# Substitutions in a nanobody designed against a Weissella minor MmcQ/YjbR protein

## The starting design

The starting design was a nanobody modelled against an MmcQ/YjbR family DNA-binding protein from Weissella minor. All structures and binding effects described here came from computational prediction, not from experiment.

Target sequence: MTSEKMAELILNHTGGYEKNNFPQTKGMDAMQVLRNQHSDKIFAIIFEQAQQLLINLKLTPEHVSELRQEVGIYPGYHMSKKHWITINYEEAALSEHEFLAMASESVQLTQK

Starting nanobody: EVQLVESGGGLVQAGGSLRLSCVASGITDYLNWPAWYRQPPGNERDWVATIFGDSITYADSVKGRFTVSRDNAKNTLYLQMNSLEPEDTATYYCWDQENNIWGQGTLVTVSS

Predicted structure:
Amino acid sequence: MTSEKMAELILNHTGGYEKNNFPQTKGMDAMQVLRNQHSDKIFAIIFEQAQQLLINLKLTPEHVSELRQEVGIYPGYHMSKKHWITINYEEAALSEHEFLAMASESVQLTQK
Amino acid sequence: EVQLVESGGGLVQAGGSLRLSCVASGITDYLNWPAWYRQPPGNERDWVATIFGDSITYADSVKGRFTVSRDNAKNTLYLQMNSLEPEDTATYYCWDQENNIWGQGTLVTVSS
Repeated sequence: MTSEKMAELILNHTGGYEKNNFPQTKGMDAMQVLRNQHSDKIFAIIFEQAQQLLINLKLTPEHVSELRQEVGIYPGYHMSKKHWITINYEEAALSEHEFLAMASESVQLTQK
Repeated sequence: EVQLVESGGGLVQAGGSLRLSCVASGITDYLNWPAWYRQPPGNERDWVATIFGDSITYADSVKGRFTVSRDNAKNTLYLQMNSLEPEDTATYYCWDQENNIWGQGTLVTVSS
């Protein structure tokens, strides 16, 4: 799984578009920022750290709390910890279906 | 709904200083990735500075003269502008990238 393929997989499933409005900021121009097509809000951020593929997704606070103990799932990196998680794709034991369901939840929560 | 209001603009002599404020309302936590942009008369908006987690990044044209800070308890972003030059004349905007919301702007005029 590459960051480009992950972005393509998510956008094909959820809709939305990719736009990073920080092209002048070092390190941040390497991130892929996925936006809700209706609201233009960020629903996912794909990035790499230490050669590991990571993604930030927005979930309900209840769902964030339920996932706190799961392997490969962390509090949202550089995001509000109440609403955002970071998934380490290689460490997490998520099926593609489970992963895309979480991406769809993030899209739904950013609709308006 | 998220709303951003900038203030602190005005007329200042070259070499002077100003402090801009951006107050956020309608947020449930704090702004994750706020930024300052500016629009010189007759030109497009230019990036000035971004807060990304614990890191702050500046455009080369303002580095060493401008300082960004924030007070999360007041949901306020600040831009301290020192050693102002006529080329700094612009309408200054704050931006919430997560929610894709811009403030209405505050005008800074630097006279020679």

Residues are numbered sequentially along each chain, without an antibody numbering scheme.

The nanobody sat mainly on target loops. In CDR1, Asp29 and Asn32 hydrogen-bonded to target Ser80, while Trp33 lay against target Phe22, Met31, Ile45 and Met79. CDR2 contributed Phe52, beside target Met28, Met31 and His78. CDR3 reached target Asn21, Arg35, Trp84 and the stretch from Asp40 to Ile42. Each round altered the baseline, the best design up to that point.

## Round 1: Asn32, Thr57 and Glu98

Aspartate in place of Asn32, arginine in place of Thr57 and glycine in place of Glu98 together scored below the baseline. No reliable pose emerged. The original residues had engaged target Met79 and Ser80, Thr25, and Ile42 and Trp84, respectively, but no single substitution could be blamed.

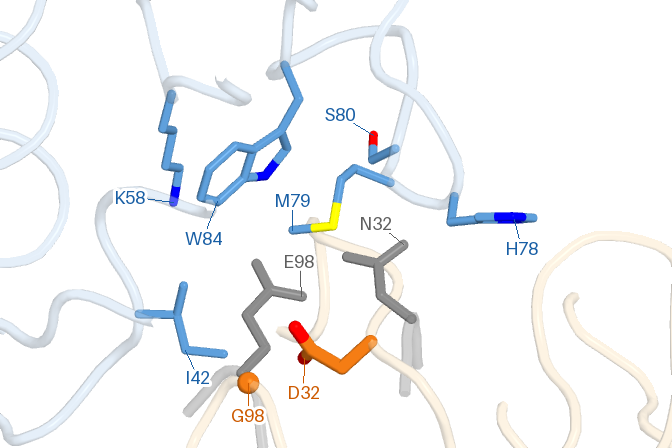
Positions 32 and 98, changed to aspartate and glycine, near target Ile42, Ser80 and Trp84, with old side chains gray, new ones orange and target residues blue. The close-ups each come from a single predicted structure, whose polar contacts are dashed; some don't hold up in repeat predictions, and the text doesn't count them.

## Round 2: Trp33

With phenylalanine in place of Trp33, predicted affinity was higher, and the variant became the baseline. The smaller ring kept target Phe22, Ile45 and Met79, gave up Met31, and rested against His78 instead of hydrogen-bonding to its backbone. It may have fitted this largely hydrophobic patch more comfortably.

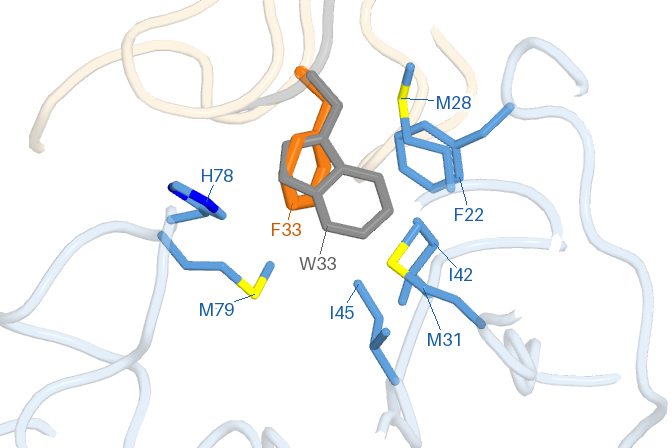
Phenylalanine replacing Trp33 among target Phe22, Ile45, His78 and Met79.

## Round 3: Gln97

Serine in place of Gln97 was expected to help and was carried forward. Glutamine had touched target Asn21 and Phe22 and hydrogen-bonded to Arg35. Serine left Asn21, kept the other contacts and also bonded to Arg35 through its backbone. A short polar side chain perhaps held this arginine at less cost in flexibility.

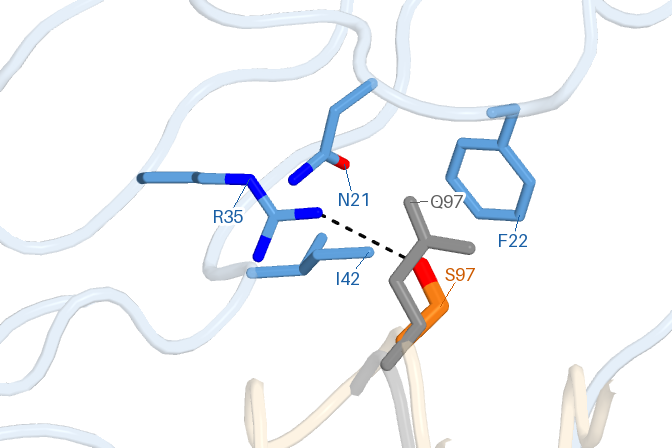
Serine replacing Gln97 beside target Asn21, Phe22 and Arg35.

## Round 4: Asn32

Aspartate in place of Asn32, alone this time, scored far below the baseline. Both residues touched target Met79 and hydrogen-bonded to the Ser80 backbone, so the local contacts did not explain the drop, although binder Phe52 lost target Phe22. Partly burying a negative charge may have been costly.

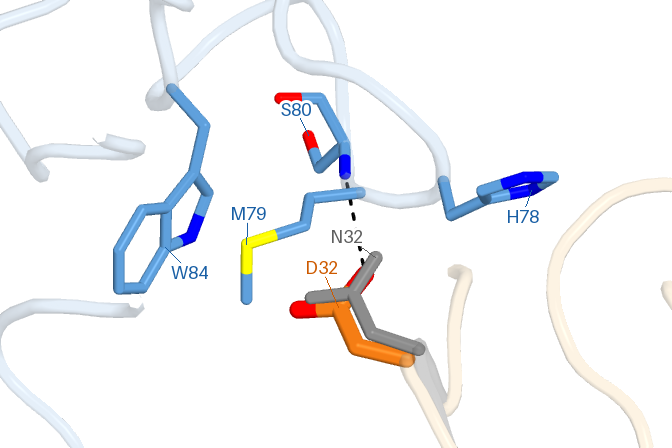
Aspartate replacing Asn32 near target Met79 and Ser80.

## Round 5: Ser55

Threonine in place of Ser55 left predicted affinity about the same and was not adopted. Neither side chain made lasting contact with the target.

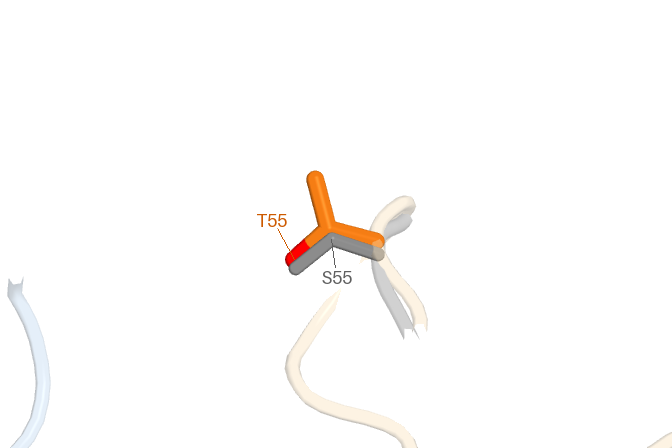
Threonine replacing Ser55, with no target residue near enough to appear.

## Round 6: Phe33, Phe52 and Ser97

A variant with leucine in place of Phe33, tyrosine in place of Phe52 and glycine in place of Ser97 scored about level with the baseline, which stood. Leucine retained only target Phe22 and Met79, tyrosine only Met28 and His78, and glycine only the backbone bond to Arg35. Binder Thr50 gained target Met28. The thinner contacts did not account for the unchanged result.

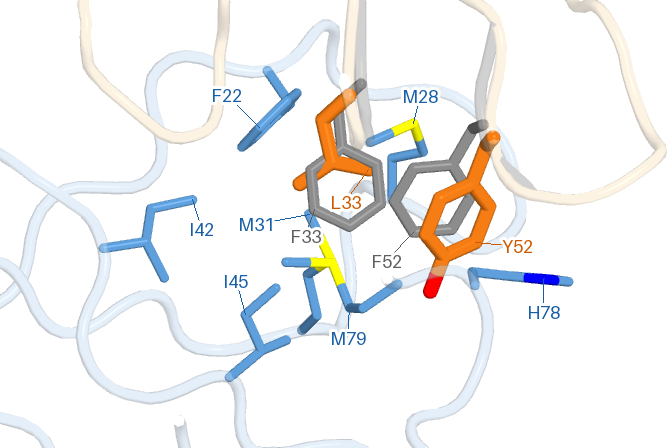
Leucine at 33 and tyrosine at 52 among target Phe22, Met28, His78 and Met79.

## Round 7: Glu98

Aspartate in place of Glu98 was expected to hurt greatly and was rejected. The backbone bond with target Ile42 survived, but both the hydrogen bond to Trp84 and the packing against it disappeared. Since the charge was unchanged, the side chain was probably just too short.

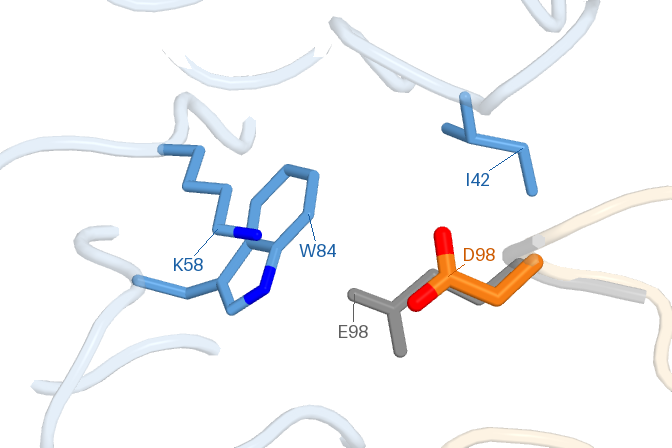
Aspartate replacing Glu98 near target Ile42, Lys58 and Trp84.

## Round 8: Phe33

Predicted affinity was lower with tryptophan in place of Phe33, so phenylalanine stayed. Tryptophan recovered target Met31 and the bond to the His78 backbone, while binder Phe52 lost target Phe22. As in round 2, the larger ring fared worse despite its hydrogen bond, possibly through crowding.

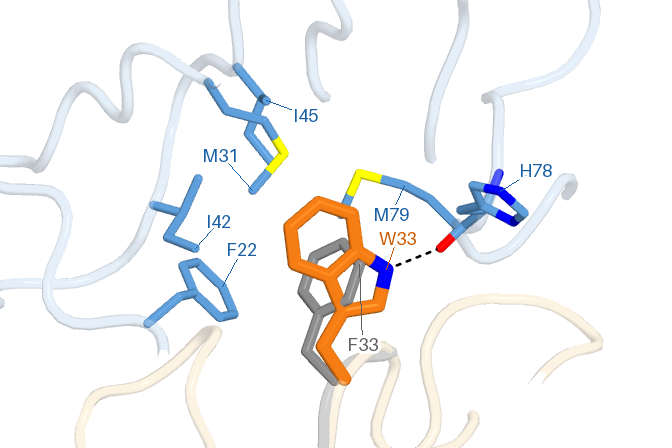
Tryptophan replacing Phe33 among target Phe22, Met31, His78 and Met79.

## Round 9: Asp29

Glutamate in place of Asp29 made no clear difference to predicted affinity, and the baseline stood. Either acid touched and hydrogen-bonded to target Ser80, suggesting that length mattered less here than at position 98.

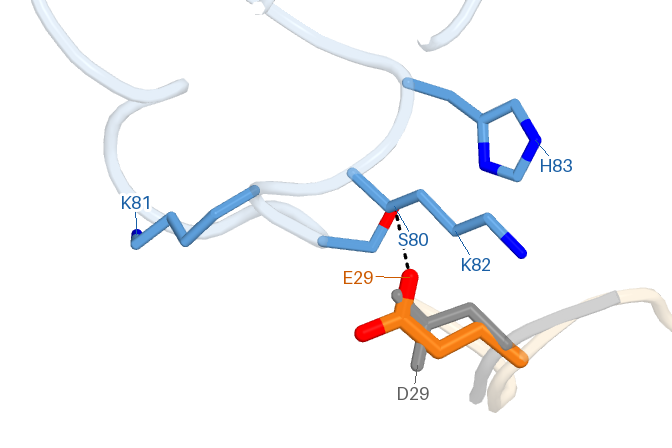
Glutamate replacing Asp29 near target Ser80, Lys82 and His83.

## Round 10: Asn32, Phe52 and Ser97

Combining aspartate in place of Asn32, methionine in place of Phe52 and glutamine in place of Ser97 scored far below the baseline. Aspartate lost its hydrogen bond and only grazed target Ser80 and Trp84. Methionine preserved the phenylalanine's contacts, and glutamine touched target Asn21 but held Arg35 by backbone alone. A new salt bridge from binder Glu98 to target Lys58 did not rescue the design. Round 4 suggested that aspartate could have sufficed for the drop.

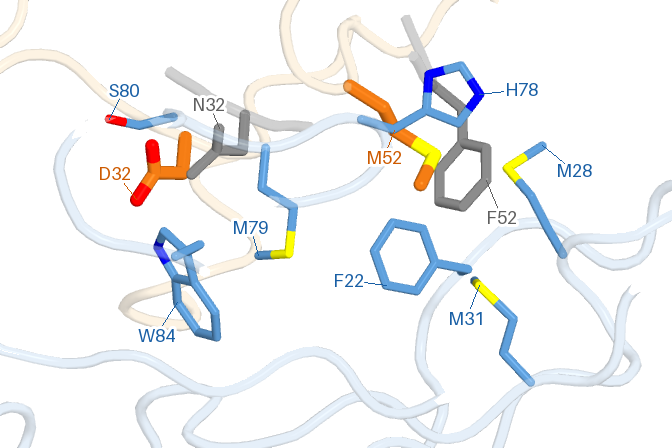
Aspartate at 32 and methionine at 52 near target Phe22, Met31, Met79 and Ser80.

## Round 11: Ser55, Asn99 and Asn100

Threonine in place of Ser55, leucine in place of Asn99 and serine in place of Asn100 scored above the baseline, and all three were kept. Position 55 remained free, while 99 and 100 still lay against target Lys41 and Asp40. Binder Phe33 and Glu98 gained packing against target Ile42, and Ser97 bonded to target Asn21. Leucine may have suited the lysine's aliphatic stem. Given round 5, the CDR3 pair was the likelier source of the gain, though neither member was isolated.

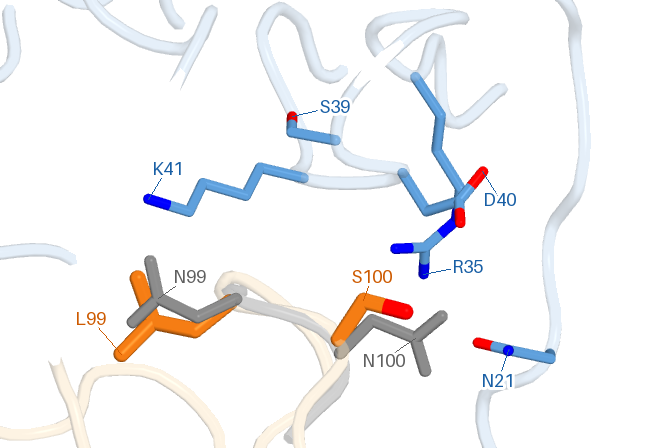
Leucine at 99 and serine at 100 beside target Asp40 and Lys41.

## Round 12: Asn32

With glycine in place of Asn32, predicted affinity was far lower, and the variant was dropped. Asparagine had engaged target Met79 and the Ser80 backbone; without it, no dependable pose was found. Alongside the aspartate result, this suggested a need for a neutral side chain able to hydrogen-bond.

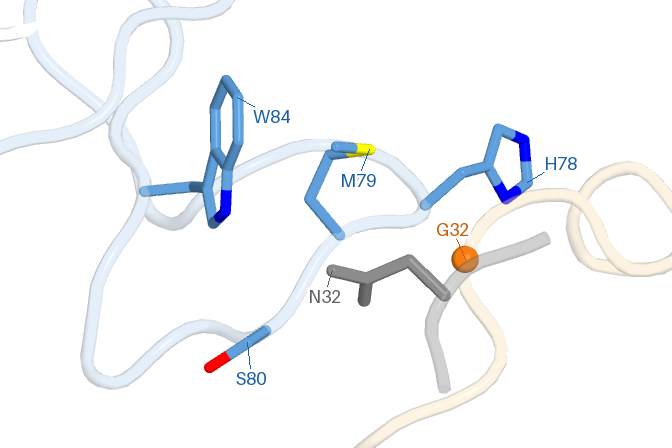
Glycine replacing Asn32 near target Met79 and Ser80.

## Round 13: Leu99

Tyrosine in place of Leu99 scored much like the baseline, and leucine remained. The ring also lay against target Lys41, so the position seemed to accept either bulky residue. Binder Ser100 gained a bond to target Asn21, while Ser97 lost bonds to target Asn21 and Arg35.

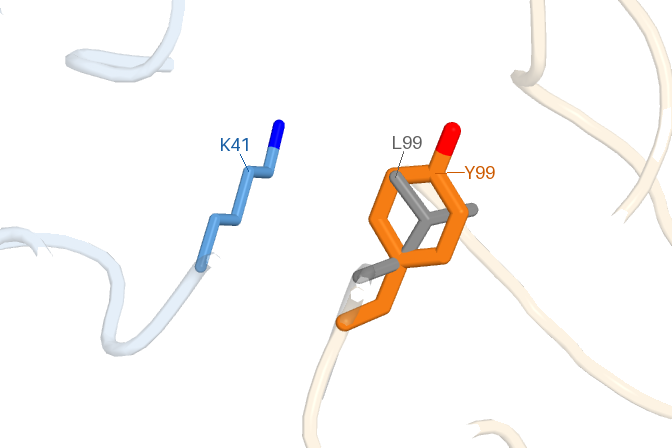
Tyrosine replacing Leu99 beside target Lys41.

## Round 14: Asp29, Phe33 and Phe52

Asparagine in place of Asp29, tyrosine in place of Phe33 and lysine in place of Phe52 were jointly expected to hurt severely, and none was kept. The complex could not be placed with confidence. Both phenylalanines had lain against target Phe22 and nearby methionines, where a hydroxyl or a charge might be unwelcome, but the altered partner of target Ser80 could also have mattered.

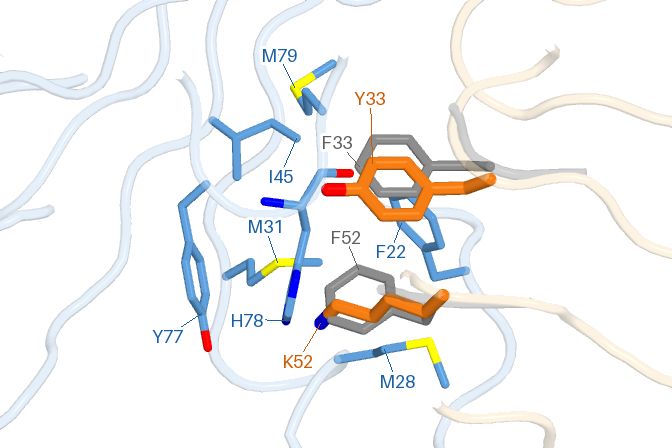
Tyrosine at 33 and lysine at 52, overlaid on the earlier pose near target Phe22, Met31 and Met79.

## Round 15: Asp29, Thr57 and Leu99

Tyrosine in place of Asp29, serine in place of Thr57 and threonine in place of Leu99 gave far lower predicted affinity, leaving the baseline intact. The pose was again uncertain. Thr57 had only skimmed target Thr25 and Met28, so disturbing the contacts of Asp29 with target Ser80 or Leu99 with target Lys41 seemed the more plausible cause.

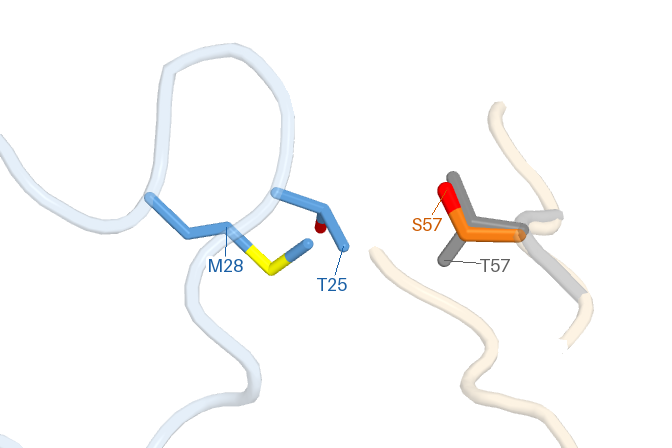
Serine replacing Thr57, overlaid on the earlier pose near target Thr25 and Met28.

## Round 16: Asn32, Leu99 and Ser100

Aspartate in place of Asn32, with asparagine in place of both Leu99 and Ser100, scored far below the baseline and was discarded. All three kept their target partners, but binder Tyr30, Phe33 and Ser97 lost target Ser80, Ile42 and Asn21, respectively. The variant joined an unfavorable substitution to a partial reversal of round 11, and their shares could not be separated.

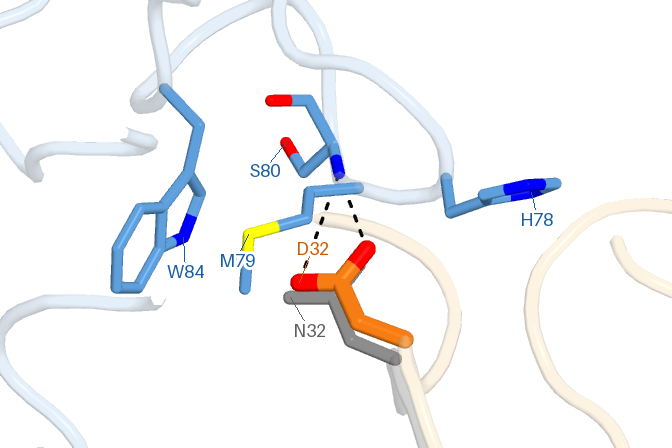
Aspartate replacing Asn32 beside target Met79 and Ser80.

## The resulting design

The best design came from round 11 and differed from the start by carrying Phe33, Thr55, Ser97, Leu99 and Ser100. Its predicted affinity was far higher than the original's, and its interface was modelled with confidence.

Final nanobody: EVQLVESGGGLVQAGGSLRLSCVASGITDYLNFPAWYRQPPGNERDWVATIFGDTITYADSVKGRFTVSRDNAKNTLYLQMNSLEPEDTATYYCWDSELSIWGQGTLVTVSS

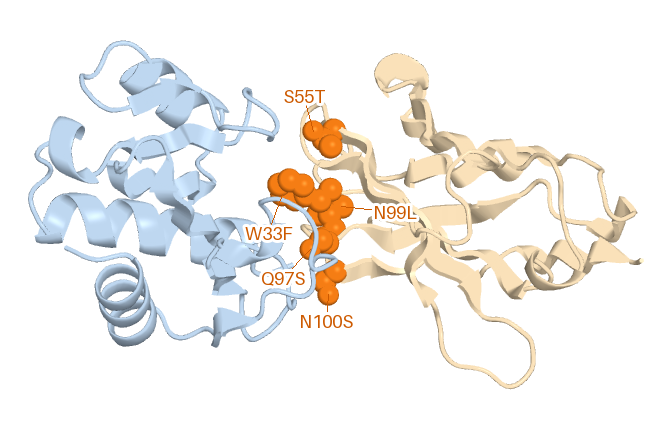
The whole complex, with the target pale blue, the nanobody pale orange and side chains differing from the start as orange spheres.

## What the predictions favored

The predictions favored two polar anchors on the binder: neutral Asn32 against target Met79 and Ser80, and Glu98, long enough to reach target Trp84 while its backbone paired with Ile42. The hydrophobic patch around target Phe22 preferred phenylalanine to tryptophan at binder position 33, with a nonpolar residue such as Phe52 alongside. Small, polar Ser97 suited target Arg35.

Toward the edges, either acid served at binder position 29, and leucine or tyrosine at 99 lay against target Lys41, with Ser100 beside target Asp40. Position 55 appeared indifferent to serine or threonine.

The clearest substitutions to avoid were aspartate or glycine at 32, aspartate at 98 and tryptophan at 33. Lysine at 52 and non-acidic residues at 29 were suspect, but were tested only in combination. Additional contacts alone did not guarantee higher predicted affinity.